The target is a BrnT family toxin from Pseudomonadota: MQIEFDPVKDALNIKNHGLTLAMAKSLEFDLLISHADTTRHDYFELRMIGFAPIGQTVYCVVFVEREDDVMRVISLREATNVHVQQGHPKA

The starting binder was a nanobody (VHH): EVQLVESGGGLVQPGRSLTLSCAASGFFVSLNTLGWYRQAPGKQRELVAAIKGVRISYADSVKGRFTISRDNAKNSIYLQMNSLRPEDTALYYCAALSAVTVRLYWGQGTQVTVSS

In silico complex, binder last:
């Protein structure tokens, strides 16, 4: 799995969540559970919401699938504060 | 309450086989993602095999030697370990990522020691 990201989004993710998007390279992709973001309609791309661990901590990753096993990462945050039914962390 | 209980570890000679079992309660193994992790002394815990629905994956270091399987009637997963090597020595953990809670659940581990 190859990871790419926009440096502007990376800077925002560090500001908002304290995490570089490059950390997505360490996700256990073999355990990834994901679904399409049905609240968003983009003519040119489909955003995915996924959950996977790094070590013993589960993370939420928002991404777009690209050709040739490439993932473009949009955001990354810990899932420990995520309320799954709402798709949004509560704390 | 979610519980995972591993069994089947032991001391074996190189080249021999061992089967690990993980019995789950509090959720169905058929509806969740499960895997086997291992942790050798002084090393980080690593995923060695995973099963999600019909998809199965293995770490490169165990491909062709280890086989993960699932028995829905017994609500259990297994790890068949063949051609064991000293570097396979580790504490083996069953783990589950719940699709509902998005939490990672762990068993207590079962020790596998491969030594002549």
């Amino acid at each position: 799995m190859q990871i790419e990201f926009d440096p502007v989004k990376d800077a925002l993710n560090i500001k908002n969540h304290g995490l570089t998007l490059a950390m997505a390279k360490s996700l256990e992709f073999d355990l990834l559970i994901s679904h399409a973001d049905t609240t968003r309609h983009d003519y040119f791309e489909l955003r995915m919401i996924g959950f996977a661990p790094i070590g013993q901590t589960v993370y939420c990753v928002v991404f777009v699938e690209r050709e040739d096993d490439v993932m473009r990462v949009i955001s990354l945050r810990e899932a420990t504060n995520v309320h799954v039914q709402q798709g949004h962390p509560k704390a | 309450e979610v519980q995972l209980v591993e069994s089947g570890g032991g001391l074996v000679q190189p080249g021999r086989s061992l089967t690990l079992s993980c019995a789950a309660s509090g959720f169905f193994v058929s509806l969740n993602t499960l895997g086997w992790y291992r942790q050798a002394p002084g090393k980080q815990r690593e995923l060695v095999a995973a099963i999600k629905g019909v998809r199965i994956s293995y770490a490169d270091s165990v491909k062709g030697r280890f086989t993960i399987s699932r028995d829905n009637a017994k609500n259990s997963i297994y790890l068949q370990m063949n051609s064991l090597r000293p570097e396979d020595t580790a504490l083996y953990y069953c783990a589950a990522l719940s699709a509902v809670t998005v939490r990672l659940y762990w068993g207590q581990g079962t020790q596998v020691t491969v030594s002549s």

The site was a largely hydrophobic patch, formed by target strand residues I33, F51, P53 and V58 and loop residue L31, with polar E28, D30 and Q56 alongside. All structures and effects on binding here are model predictions, untested at the bench. Numbering runs sequentially along each chain and follows no antibody scheme.

Binder T33 (CDR1) and framework Y37 and L47 gathered around target L31, with L47 also reaching target E28. In CDR2, K52 hydrogen-bonded to the backbone of target L32, and S57 to target D30. In CDR3, L97 lay against target I33 and V58, V102 against target F51, and L104 against target P53 and Q56. Framework W106 also met that glutamine. Mutations always refer to the binder, and each round started from the best design so far, the template.

Round 1, T33->N + A50->S + L97->E, ranked lower than the starting design. The variant could not be placed reliably on the target, so its new contacts were unknown. Putting a carboxylate where leucine had covered target I33 and V58 was plausibly costly, although the other mutations also added polarity near target L31.

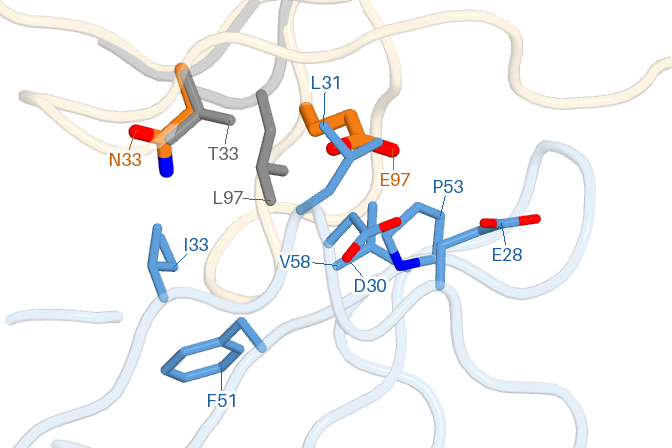
L97->E and T33->N are laid onto the template's pose near target L31, I33 and V58, with old side chains gray, new ones orange and target residues blue. These views use one predicted model apiece and draw its polar contacts as dashes; only those that persist from model to model count as bonds in the text.

In round 2, S57->N + V100->L + L104->I was disfavored by the calculation. No dependable binding mode emerged. Asparagine may not have reproduced the serine's hydrogen bond to target D30, and beta-branched isoleucine may have fitted differently against target P53 and Q56. Binder V100 had no stable contact to lose.

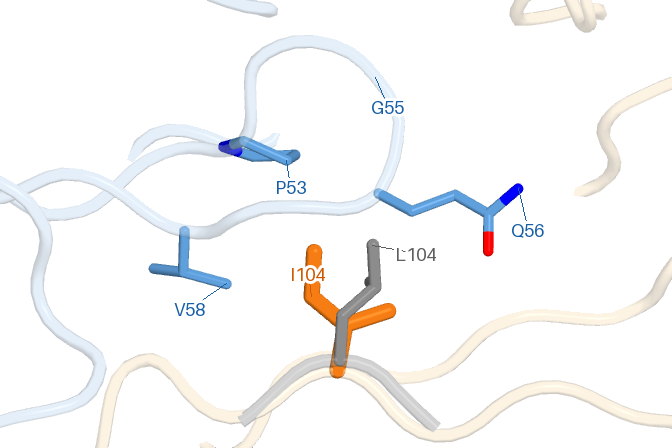
L104->I is superimposed on the template beside target P53, Q56 and V58.

Round 3 introduced K52->W + V100->M + L104->Q, giving what was expected to be a weaker binder. Its orientation on the target was uncertain. Tryptophan removed the flexible amine that had been available to the backbone of target L32, while glutamine put a polar amide where leucine had met target P53. Either could have contributed.

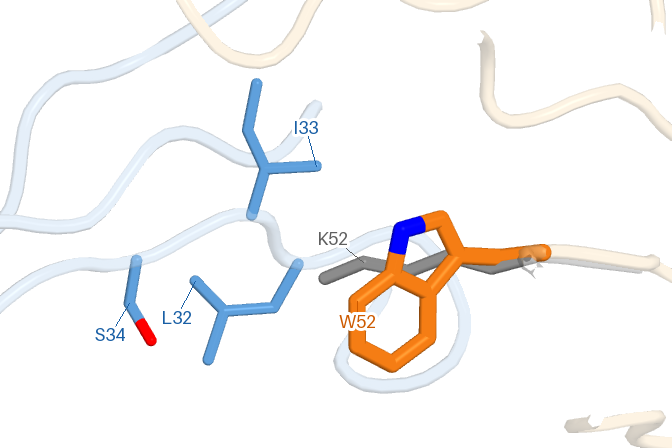
K52->W is overlaid on the template near target L32, I33 and S34.

The calculation disfavored T33->W + S57->F + L97->V in round 4. With no convincing complex, I could reason only from the old contacts. Phenylalanine had no hydroxyl to offer target D30, valine shortened the reach toward target I33 and V58, and tryptophan may have crowded target L31.

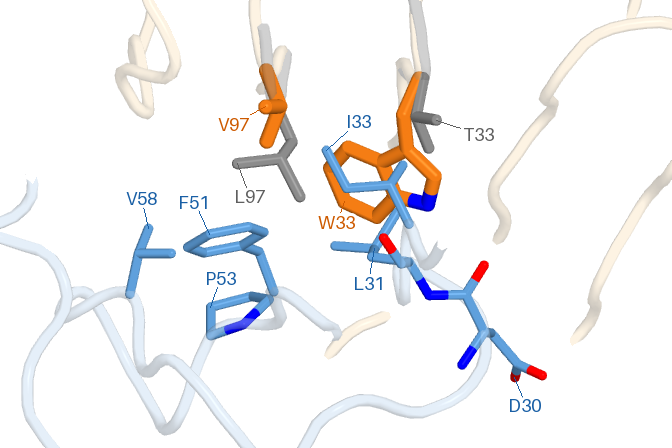
L97->V and T33->W appear in the template's pose with target L31, I33 and V58.

Round 5, T33->P + K52->R + V100->E, ranked far higher and became the template. Binder P33 kept the contact with target L31 and added target I33, suggesting that its compact, nonpolar ring suited this surface. Binder R52 preserved the hydrogen bond to the backbone of target L32 but gave up the lysine's packing against target I33. Binder E100, like the valine, made no lasting contact. Proline offered the most visible explanation, but its effect was not isolated.

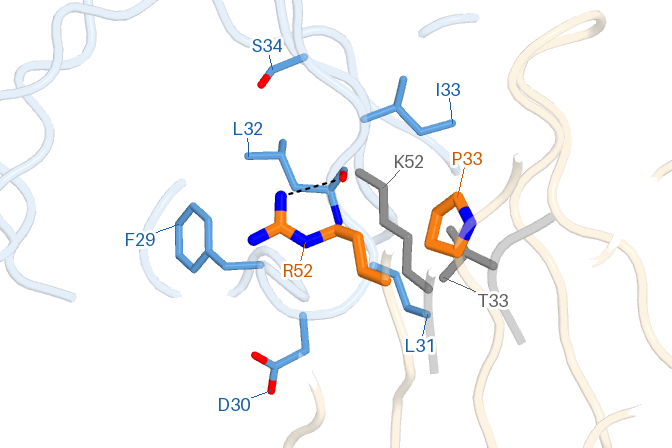
K52->R and T33->P are shown with target L31, L32 and I33.

In round 6, S57->K + A99->M + T101->Y ranked far below this new template. The prediction settled on no trustworthy arrangement. Lysine might seem a natural partner for target D30, but it was probably too long to mimic serine's close hydrogen bond. The other mutations added bulk where binder A99 had rested on target I33 and binder T101 had grazed target H83.

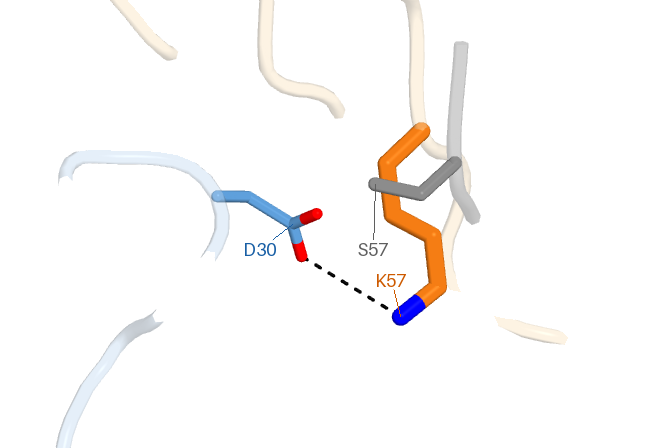
S57->K is shown beside target D30.

Round 7 brought A50->R + S57->H + E100->Y, which the calculation strongly disfavored. In the template, the small binder residues A50 and S57 both sat against target D30, while position 100 had no regular partner. The variant lacked a well-defined pose. I suspect there was too little room beside the aspartate for larger side chains, even one of complementary charge.

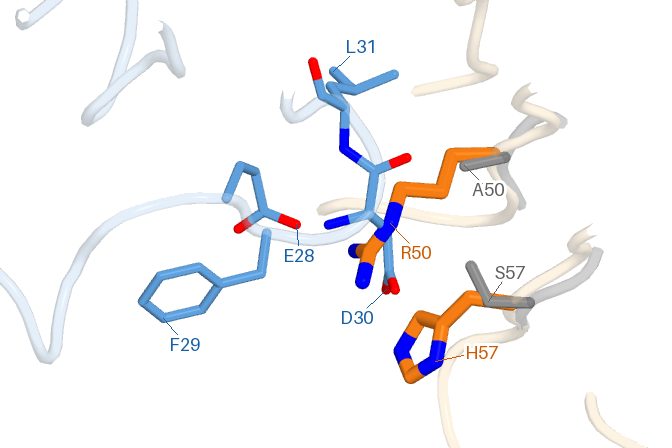
A50->R and S57->H are laid onto the template near target E28, D30 and L31.

With P33->L + G35->L + T101->H, the round 8 variant was expected to be a much weaker binder. It could not be positioned with confidence. Proline's fit against target L31 and I33 was gone, and a full side chain replaced binder G35, which had only brushed target L31. Overfilling the space around that leucine seemed a reasonable explanation.

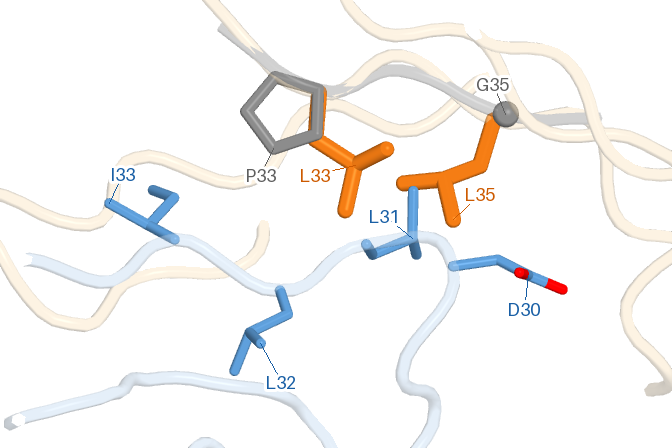
P33->L and G35->L are superimposed on the template around target L31 and I33.

Round 9, L97->W + T101->Q + R103->M, ranked far lower. Binder L97 had nestled among target I33, F51 and V58, and binder R103 had leaned on target V84. No reliable complex showed what replaced those contacts. An indole may have been too large for the leucine's place, however suitable its hydrophobicity.

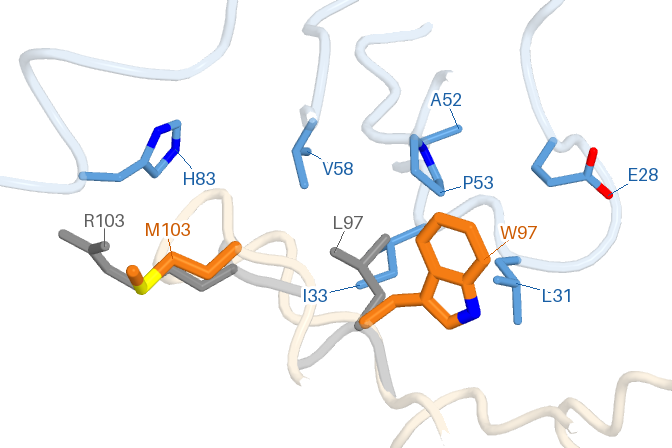
L97->W and R103->M are set in the template's pose with target I33, V58 and H83.

In round 10, A99->M + R103->I + L104->F was disfavored by the calculation. Binder M99 still rested on target I33, and binder F104 kept target P53 and Q56 while gaining L31 and V58. Binder I103, however, lost the arginine's contact with target V84. That loss or the removal of charge may have mattered, but the contacts did not clearly explain the result. Broader packing by phenylalanine was not enough to carry the combination.

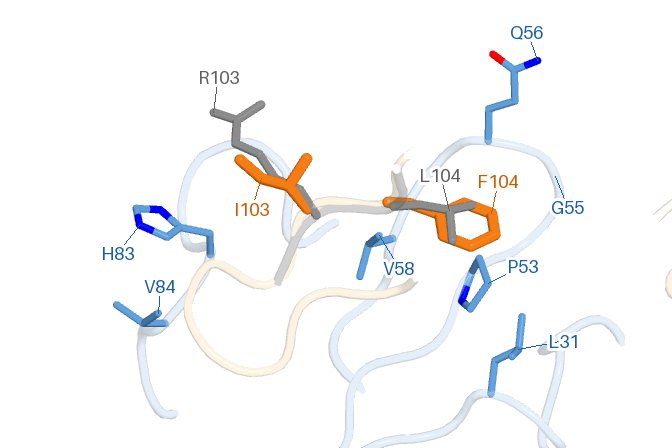
L104->F and R103->I are shown with target L31, P53, Q56, V58 and V84.

Round 11 made R52->K + I56->L + V102->I, and the result, expected to be a stronger binder, became the template. The restored lysine hydrogen-bonded to the backbone of target F29 as well as L32. Binder I102 stayed on target F51 and exchanged target H83 for V84, an aliphatic partner suited to isoleucine. Binder position 56 made no persistent contact before or after. Either the bonding or the packing could have helped, and the return to lysine suggested that arginine had not been essential in round 5.

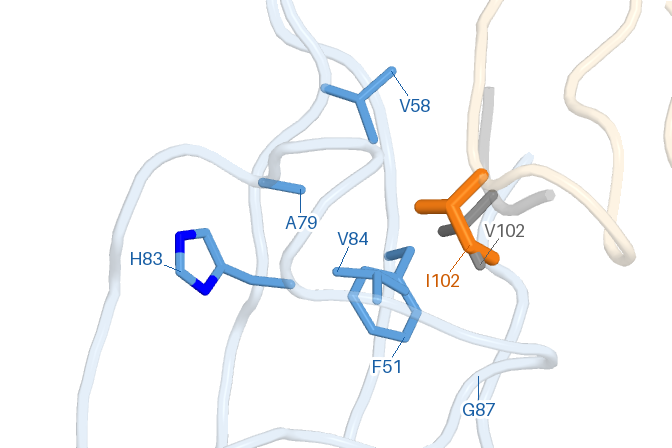
V102->I is shown among target F51, H83 and V84.

The calculation heavily disfavored round 12, P33->E + S57->F + L97->W. No credible docking arrangement was found. The set placed a charge beside target L31 and I33, removed the hydroxyl that bonded to target D30, and enlarged the residue facing target V58. Any of these could have disrupted the interface.

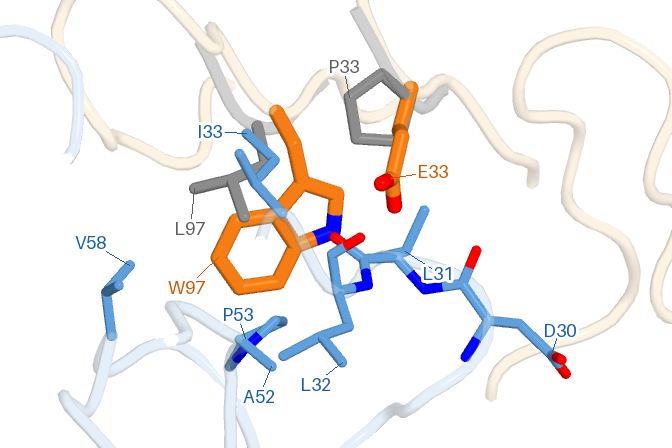
L97->W and P33->E are overlaid on the template near target L31, I33 and V58.

Round 13, F28->T + L34->M + R103->Q, ranked about level with the template, which was retained. Binder position 28 still had no consistent partner, and binder M34 skimmed target L31 as the leucine had. Binder Q103 gave up packing against target N81 for a glancing touch on target V58. These positions appeared to tolerate the changes, and the charge at 103 seemed dispensable here.

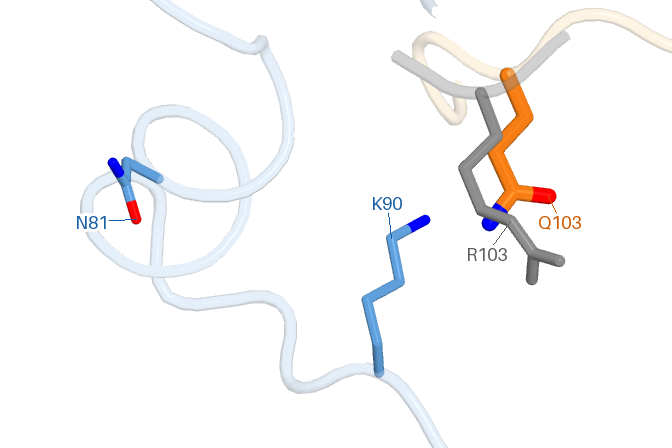
R103->Q is shown with target N81 and K90.

In round 14, G35->E + L97->I + I102->T was expected to make a far weaker binder. Its placement was unresolved. Glutamate brought bulk and charge close to target L31, and threonine offered less nonpolar surface to target F51 and V84. Even isoleucine at binder position 97 changed the shape presented to target I33 and V58, though it could not be blamed separately.

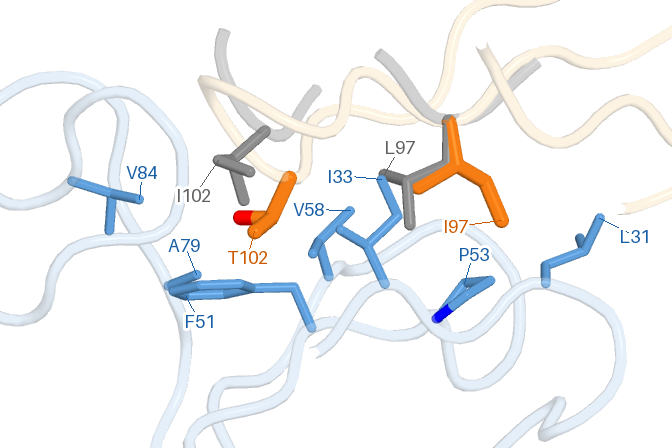
L97->I and I102->T are laid onto the template beside target I33, F51, V58 and V84.

Round 15, L34->W + K52->V + A99->R, ranked lower. Binder V52 lost the hydrogen bonds to the backbone of target F29 and L32 and only grazed target D30 and L31. The bond from binder S57 to target D30 also vanished, although the serine was unchanged. Binder W34 remained marginal at target L31, and binder R99 still met target I33. The lost hydrogen bonds were the likeliest cause, and lysine may have helped hold CDR2 in register.

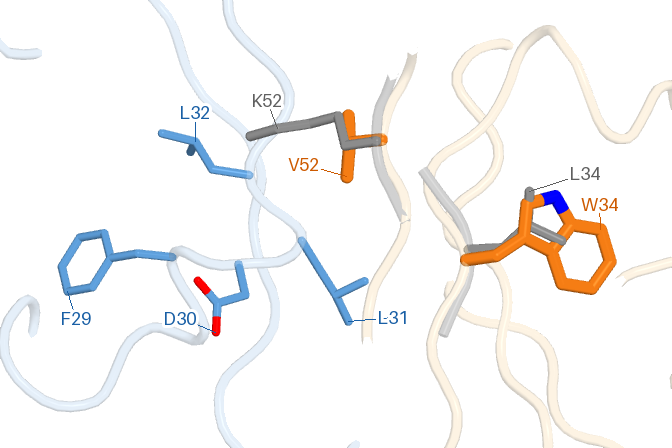
K52->V and L34->W are shown with target F29, D30, L31 and L32.

Round 16, A50->I + L97->F + I102->F, was strongly disfavored by the calculation. Each mutation enlarged a residue already in contact: position 50 with target D30, 97 with target I33 and V58, and 102 with target F51 and V84. Crowding was plausible, but there was no secure pose in which to check it.

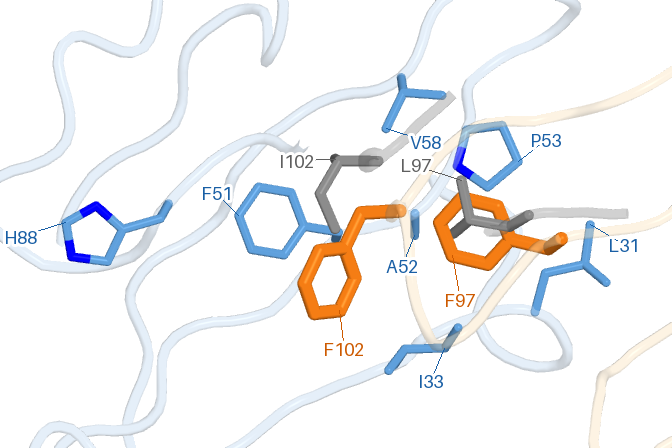
L97->F and I102->F are superimposed on the template near target I33, F51 and V58.

The best design overall was the round 11 template, which ranked far higher than the start. It carried T33->P + I56->L + V100->E + V102->I, with position 52 back at lysine.

Its sequence was: EVQLVESGGGLVQPGRSLTLSCAASGFFVSLNPLGWYRQAPGKQRELVAAIKGVRLSYADSVKGRFTISRDNAKNSIYLQMNSLRPEDTALYYCAALSAETIRLYWGQGTQVTVSS

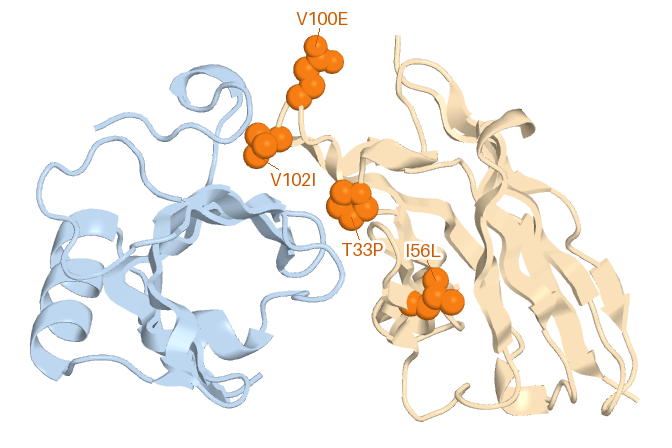
The whole final complex is shown with the target pale blue, the binder pale orange and the side chains that differ from the start as orange spheres.

This confidently modelled interface paired closely fitted nonpolar packing with hydrogen bonds to a target loop. The predictions favored a compact proline at binder position 33 against target L31 and I33, with framework Y37 and L47 also around L31. In CDR3 they favored medium aliphatic side chains: L97 on target I33 and V58, I102 on target F51 and V84, and L104 on target P53 and Q56, supported by framework W106. In CDR2 they favored K52 reaching the backbone of target F29 and L32, and small residues at target D30, namely A50 and the hydrogen-bonding S57. Binder positions 28, 34 and 103 looked more forgiving, while 56 and 100 had no evident contact role.

Because mutations always came in groups, these preferences remain inferences. The predictions favored avoiding bulk at binder positions 35, 50 and 57, charged or aromatic replacements at 33 and 97, and any side chain at 52 that cannot hydrogen-bond to the target backbone.